The target is a nucleotide-binding domain-containing protein from Alphaproteobacteria.

Target sequence: MHQPTVLRSLHLQSPTWQNAEHVSRNVQVFAEYCSSQYSITRHRISSGEALPPRGGLWFDVRVNKFQTVPNDCYVRWRITNTGAVAMALNKGCGGFEKPIDAYRRWESLEYRGVHMAEAFIIRKADNRLVGFSDPFYVVIQ

Starting antibody Fv, with heavy (HC) and light (LC) chains each numbered sequentially: VH: QVQLVQSGAEVKKPGASVKVSCKASGYTYTGLLSSWVRQAPGQGLEWMGVIQSDGKSKYAQKLQGRVTMTTDTSTSTAYMELRSLRSDDTAVYYCARDDSDGDIVWGQGTTVTVSS VL: DIQMTQSPSSLSASVGDRVTITCRASEDVFMFLSWYQQKPGKAPKLLIYAASTLETGVPSRFSGSGSGTDFTLTISSLQPEDFATYYCQQDTPDGTFGQGTKLEIK

Predicted starting complex, target first:
Amino acid sequence: MHQPTVLRSLHLQSPTWQNAEHVSRNVQVFAEYCSSQYSITRHRISSGEALPPRGGLWFDVRVNKFQTVPNDCYVRWRITNTGAVAMALNKGCGGFEKPIDAYRRWESLEYRGVHMAEAFIIRKADNRLVGFSDPFYVVIQ
Amino acid sequence: QVQLVQSGAEVKKPGASVKVSCKASGYTYTGLLSSWVRQAPGQGLEWMGVIQSDGKSKYAQKLQGRVTMTTDTSTSTAYMELRSLRSDDTAVYYCARDDSDGDIVWGQGTTVTVSS
Amino acid sequence: DIQMTQSPSSLSASVGDRVTITCRASEDVFMFLSWYQQKPGKAPKLLIYAASTLETGVPSRFSGSGSGTDFTLTISSLQPEDFATYYCQQDTPDGTFGQGTKLEIK
Repeated sequence: MHQPTVLRSLHLQSPTWQNAEHVSRNVQVFAEYCSSQYSITRHRISSGEALPPRGGLWFDVRVNKFQTVPNDCYVRWRITNTGAVAMALNKGCGGFEKPIDAYRRWESLEYRGVHMAEAFIIRKADNRLVGFSDPFYVVIQ
Repeated sequence: QVQLVQSGAEVKKPGASVKVSCKASGYTYTGLLSSWVRQAPGQGLEWMGVIQSDGKSKYAQKLQGRVTMTTDTSTSTAYMELRSLRSDDTAVYYCARDDSDGDIVWGQGTTVTVSS
Repeated sequence: DIQMTQSPSSLSASVGDRVTITCRASEDVFMFLSWYQQKPGKAPKLLIYAASTLETGVPSRFSGSGSGTDFTLTISSLQPEDFATYYCQQDTPDGTFGQGTKLEIK
């Protein structure tokens, strides 16, 4: 199975959507490192790159490597926070979050550990999942 | 290719307000932050504030209460309004936005002159 | 607000010279610092962001260094088109600029 059952039962909200007939995995998350969500200068980072607990990331998504998400779809983000401090504060996983600006989502870098961002693309007409990304890994040290 | 076109020069009296527009030409792009910067004659650059497409903004502390920044996403236009103008508000006003390639695009500048 | 202090405020140099300009932040801004070039009557042009990352299309004679509170812009061999005013800017949250350094021909 591609989805971890234990994580979904403990820390995740159920999605509000069902799968479409075909669900694409050709969905790419990328992230840009910024001092705040108001920064217009941005530094592209790689998945798994280590960052200090300062500033934050703008997560964005492309389909088919370089294309924007179609206008007849919407995006949901899932941010999974791991590590002892995040789990102790009951902040280890979130539900599905809306984008903040266009399809992008801002997340501050607060807790040490390995964290993940995942993008889910849902068709508006019938509220069905048409694609989702591999995790983008964030290492906060 | 995105270009930012600002509204024309303005001459105002002290106590009046000015509203400068900044229209993006080109097509849909992500990263819809609009930053505003001004420059008094012979002086350096002064950051005024920033506005996101969702209406959230942050202003320079010295301008709090006198400045309002807005956007109209349907026309790809950002606005900056400065109220209760004083002579030391005389400046060139610039807008700047990021484009989808991570570059920063600047408007041509709008001269605002405040004189009695 | 974070104060940004540039040094020197003006500088005379000849073509071919190595030029350094410094910028000091009143608070730790980590790597979140940009350098701009501005010529008279023109909008500013981004040269360097994230302290040391060169903007696309900017000549390699420009370089930036530093982290925390102390930053340096270096032009390794000055060209005629480099005579301009240079600004540092700490990135958001308040976007504060340094007062500028005017680079003039000797």

All structures and effects on binding here are a model's predictions, not measurements.

## Variant 1

Q: True or false: HC L32G with LC F32L/Y49R is predicted to bind less tightly than the starting design.

A: True, so the start remains the incumbent. In it, HC L32 makes a backbone hydrogen bond to target D101, LC F32 lies against target Y33, C34 and S35, and framework residue LC Y49 against target T41 and R42. The variant has no reliable pose. Removing two rings and putting arginine near target R42 may both hurt.

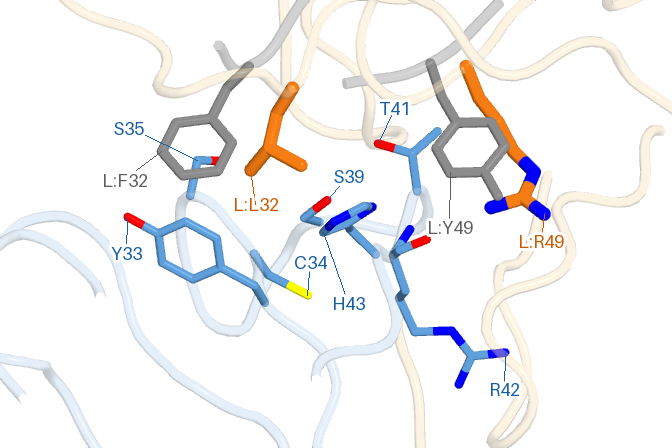
LC F32L/Y49R overlaid on the earlier pose near target Y33, C34, S35, T41 and R42, with old side chains gray, new ones orange and target residues blue. Each close-up shows one of several predicted models, with close polar atoms joined by dashes; some don't hold up in repeat predictions, and the text doesn't count them.

## Variant 2

Q: How is HC L33I with LC D91H/T92S predicted to affect complex formation?

A: It is disfavoured. In the incumbent, HC L33 rests on target Y38 and S39, while in CDR-L3, LC D91 hydrogen-bonds to target S39 and T41 and LC T92 grazes target S35. The variant cannot be placed confidently. Histidine may fit those hydroxyls poorly, but no edit is isolated.

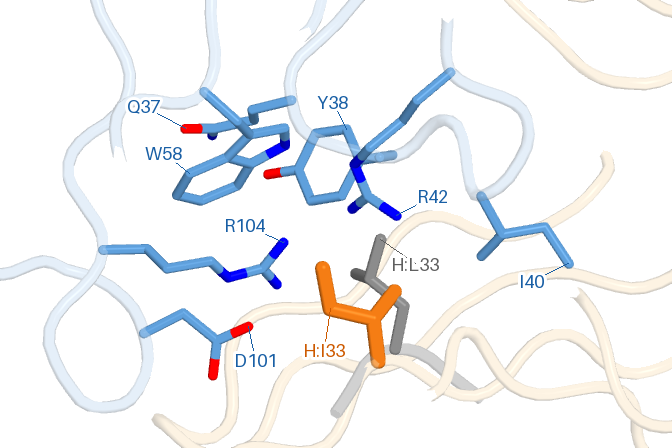
HC L33I near target Y38 and I40.

## Variant 3

Q: Consider HC S57D. Does it raise, lower or preserve predicted binding?

A: It lowers it. This CDR-H2 serine only brushes target Y38, yet aspartate leaves the pose uncertain. So faint a contact does not explain the loss.

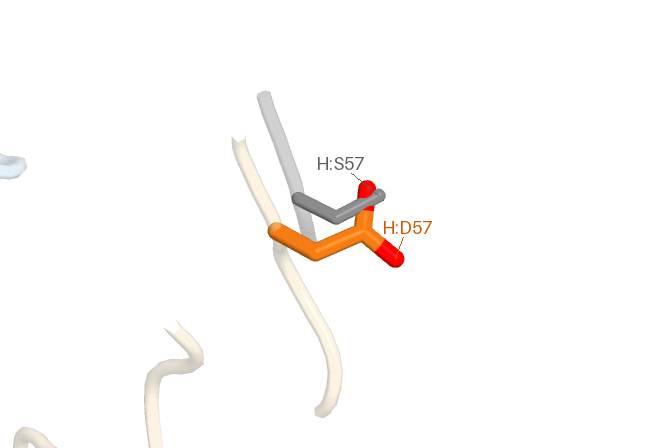
HC S57D, with no target residue close enough to draw.

## Variant 4

Q: So if I introduce HC L33I/Q52R, does predicted binding go down?

A: No, it rises sharply, and this becomes the incumbent. In CDR-H1, HC I33 meets target I40, where leucine met target Y38 and S39. In CDR-H2, glutamine simply lay against target Y38; HC R52 keeps that contact and also packs against and hydrogen-bonds to target Q37. HC S35 gains contact with target I40, and LC Y49 with target H43. A hydrophobic pairing and arginine's longer reach plausibly both help.

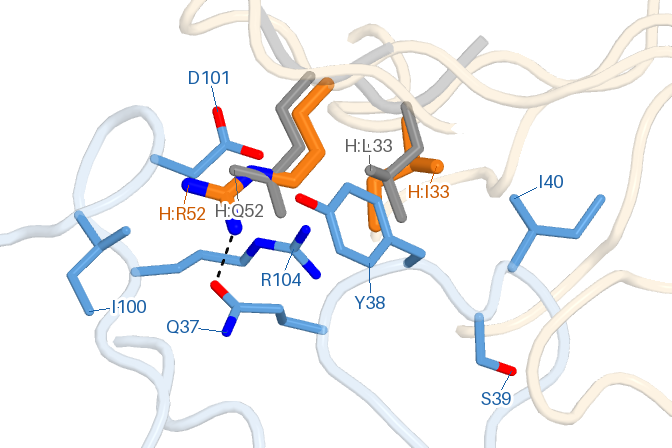
HC L33I/Q52R near target Q37, Y38, S39 and I40.

## Variant 5

Q: Could you say whether the antibody is expected to attach better after LC T53I?

A: Yes, it attaches better, and the edit is kept. Threonine in CDR-L2 hardly reaches target H43, whereas isoleucine packs against it, probably by offering the ring more nonpolar surface. Elsewhere, HC T30 gains a backbone hydrogen bond to target R104 and HC L32 meets target W58, while HC S35 slips from target I40 and LC Y49 from target R42.

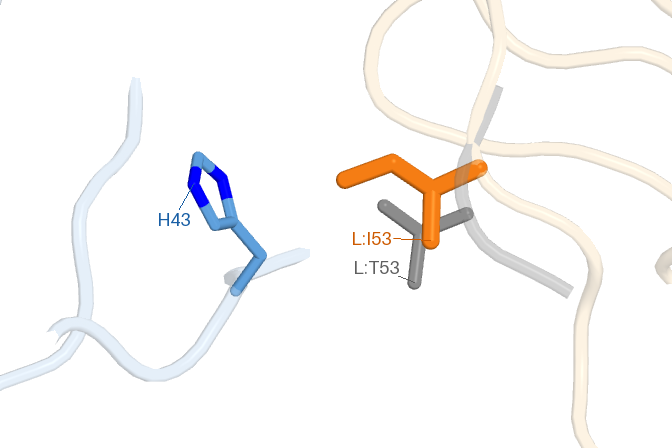
LC T53I beside target H43.

## Variant 6

Q: True or false: HC G31Y/D98Y with LC D28E is predicted to bind less tightly than the incumbent.

A: True, by a wide margin. In CDR-H3, HC D98 trades its salt bridge with target R42 for tyrosine packing and a hydrogen bond to target E32. HC G31 grazed target R104, but tyrosine finds no steady partner. LC E28 keeps the salt bridge to target R54 without the backbone hydrogen bond. Neighbouring HC T30 and L32 lose contacts too, suggesting that the added bulk displaces CDR-H1.

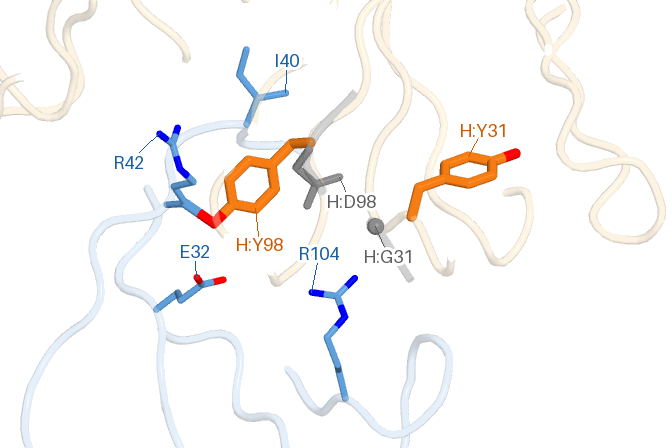
HC G31Y/D98Y near target E32, R42 and R104.

## Variant 7

Q: What is the predicted effect of HC S35D with LC Y49E on complex formation?

A: It is essentially unaffected, and the incumbent stays. HC D35 sits against target I40, which serine only skimmed. LC E49 keeps tyrosine's contact with target T41 and exchanges packing on target H43 for a hydrogen bond to the target R42 backbone. Gains and losses may cancel, and the ring seems dispensable in this combination.

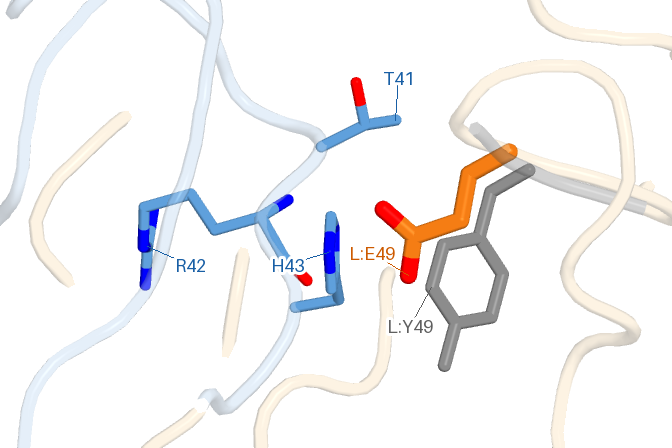
LC Y49E near target T41, R42 and H43.

## Variant 8

Q: Consider HC S53H with LC D28P. Is predicted binding raised, lowered or preserved?

A: Lowered. HC S53 hydrogen-bonds to target D101 through both side chain and backbone; histidine adds packing but loses the backbone bond. In CDR-L1, LC P28 gives up both the salt bridge and the backbone hydrogen bond to target R54, as might be expected with no charge or backbone NH. Either edit could be responsible.

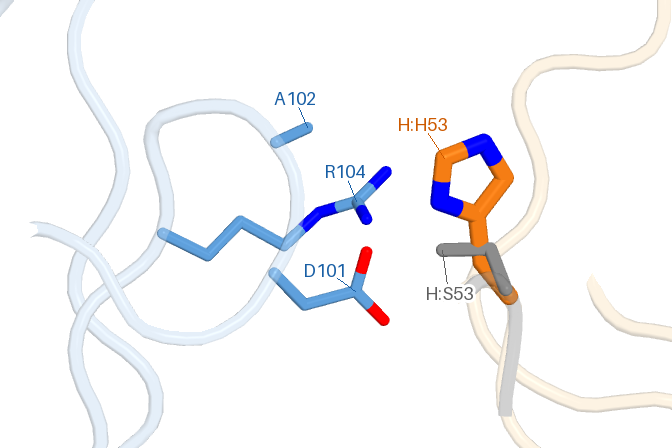
HC S53H near target D101 and R104.

## Variant 9

Q: If I introduce LC T92S, does predicted binding drop?

A: No, it holds steady, and the edit is not kept. Threonine grazes target S35, and serine similarly grazes target S35, S36 and S39, while LC D91 loses its packing on target S39. The methyl group appears to matter little. With HC L33I also present in a winner, suspicion in variant 2 falls on LC D91H, though the backgrounds differ.

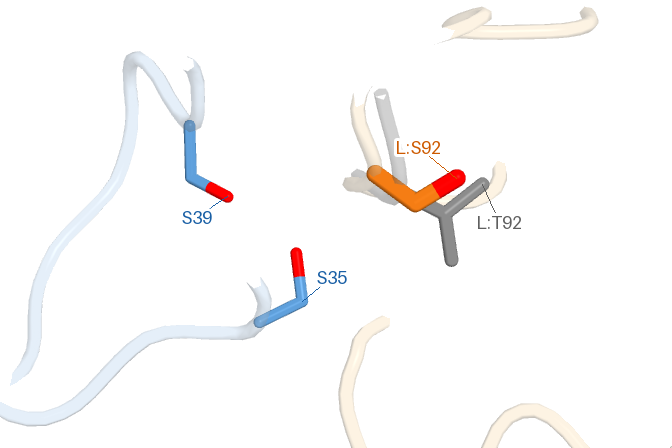
LC T92S near target S35 and S39.

## Variant 10

Q: Could you tell me whether HC R52Y is expected to improve attachment?

A: No, it attaches far less well, with no dependable pose. In the incumbent, HC R52 hydrogen-bonds to target Q37 and lies against target Q37, Y38 and W58. Its flexible stem and flat, charged tip likely suit these aromatic neighbours in a way that rigid tyrosine cannot match.

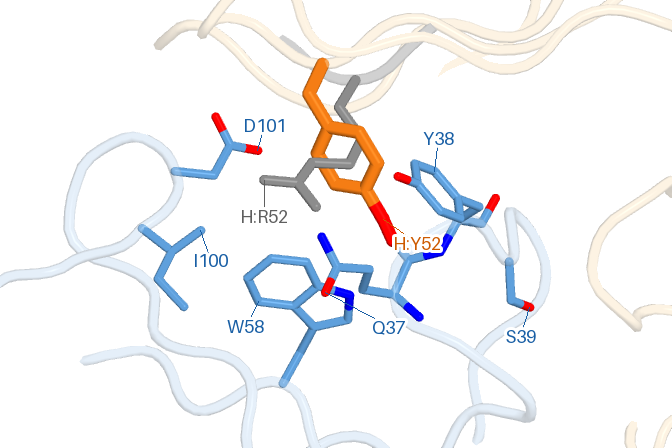
HC R52Y near target Q37, Y38 and W58.

## Variant 11

Q: True or false: HC G31D/D98P/G102D is predicted to bind less tightly than the incumbent.

A: False; it binds more tightly and takes over. HC D31 forms salt bridges with target R42 and R104, where glycine only brushed the latter. HC P98 gives up its predecessor's bridge to target R42 but packs on target I40 and R42. HC D102, replacing a glycine that skimmed target E32, hydrogen-bonds to target H43 and the R44 backbone. HC Y29 gains hydrogen bonds to target E32 and R42, while HC L32 loses its packing.

The gains apparently outweigh placing HC D31 near acidic target D101, and HC D102 near target E32. Target R42 still has an acidic partner, unlike in variant 6, which may help explain the contrast.

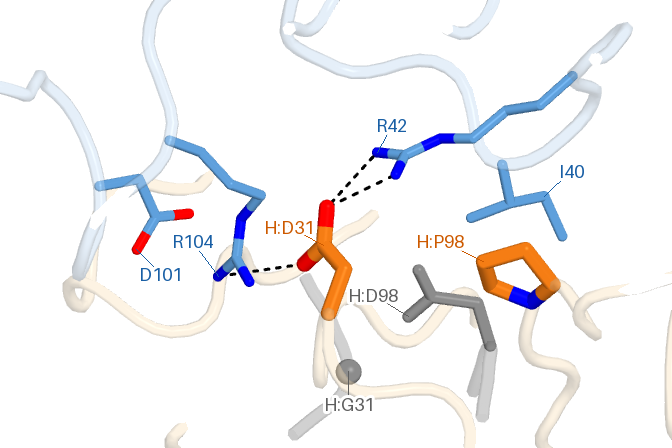
HC G31D/D98P near target I40, R42, D101 and R104.

## Variant 12

Q: What does the model predict for complex formation with HC S35M/S100N?

A: It is disfavoured. HC M35 contacts target I40, as serine now does, and HC N100 is as marginal to target R44 as its predecessor. LC D91 gains hydrogen bonds to the target I40 and T41 backbones, but HC Y29 loses its hold on target E32 and R42. The cost may therefore be indirect.

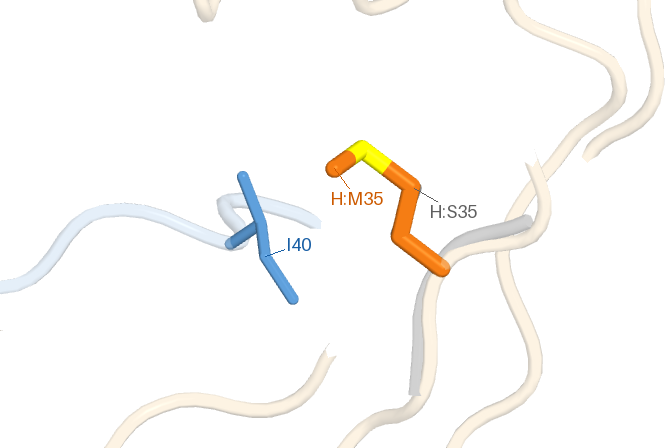
HC S35M beside target I40.

## Variant 13

Q: Consider HC L32F/S100L with LC F32D. Does predicted binding rise, fall or hold?

A: It falls. The HC positions go from faint contacts with target R104 and R44, respectively, to nothing steady. LC F32 spans target Y33, C34, S35, R54 and G55; aspartate hydrogen-bonds to target Y33 but covers only Y33 and S35. HC Y29 and T30 also lose hydrogen bonds to target R42, D60 and R62. Losing the broad ring is a plausible cause, though not an isolated one.

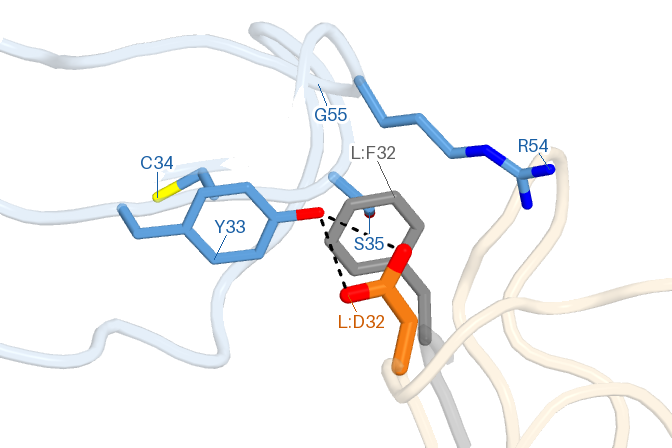
LC F32D near target Y33, C34, S35, R54 and G55.

## Variant 14

Q: So if I make HC D102Y, does predicted binding go down?

A: Yes, it drops. Tyrosine lies along target R42, H43 and R44 and removes the like-charge pairing with target E32, but forfeits the hydrogen bonds to target H43 and the R44 backbone. HC T30 and D54 also lose contacts with target R62 and D101. This basic stretch seems to prefer a small, acidic hydrogen-bond acceptor to a ring.

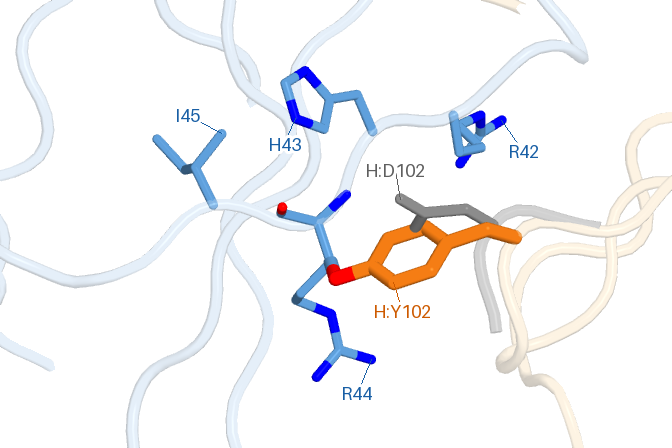
HC D102Y near target R42, H43 and R44.

## What the target wants

The best design comes from variant 11 and carries HC G31D/L33I/Q52R/D98P/G102D with LC T53I. It has a confidently modelled interface and is predicted to bind far better than the start.

Final sequence: VH: QVQLVQSGAEVKKPGASVKVSCKASGYTYTDLISSWVRQAPGQGLEWMGVIRSDGKSKYAQKLQGRVTMTTDTSTSTAYMELRSLRSDDTAVYYCARPDSDDDIVWGQGTTVTVSS VL: DIQMTQSPSSLSASVGDRVTITCRASEDVFMFLSWYQQKPGKAPKLLIYAASILETGVPSRFSGSGSGTDFTLTISSLQPEDFATYYCQQDTPDGTFGQGTKLEIK

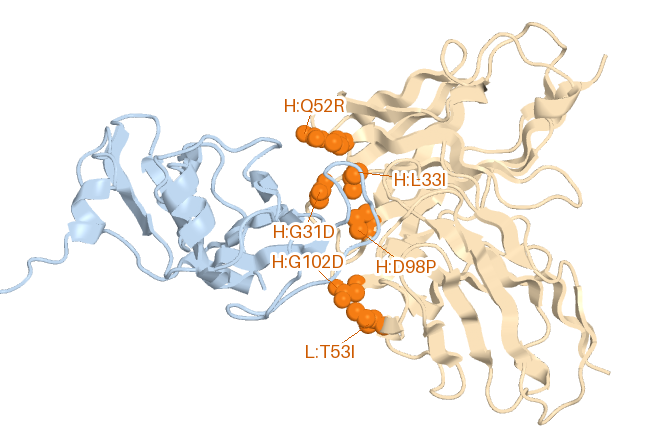
The final complex, with the target pale blue, the binder pale orange and side chains changed from the start as orange spheres.

Single edits give the clearest guidance. The predictions favor arginine at HC 52 against target Q37, Y38 and W58, isoleucine at LC 53 against target H43, and aspartate at HC 102 for target H43 and R44.

Less directly, they favor acids at HC 31 and LC 28 facing target R42, R104 and R54, compact nonpolar residues at HC 33 and 98 around target I40, and a ring at LC 32 over target Y33 to S35. Hydrogen bonds from HC Y29, T30 and S53 and LC D91 also look worth keeping.

They disfavor tyrosine at HC 52 or 102 and, on an early background, aspartate at HC 57. Added bulk at HC 31, 32, 35, 53, 98 and 100 is suspect where it means a ring or a longer side chain, but that evidence comes only from combined edits.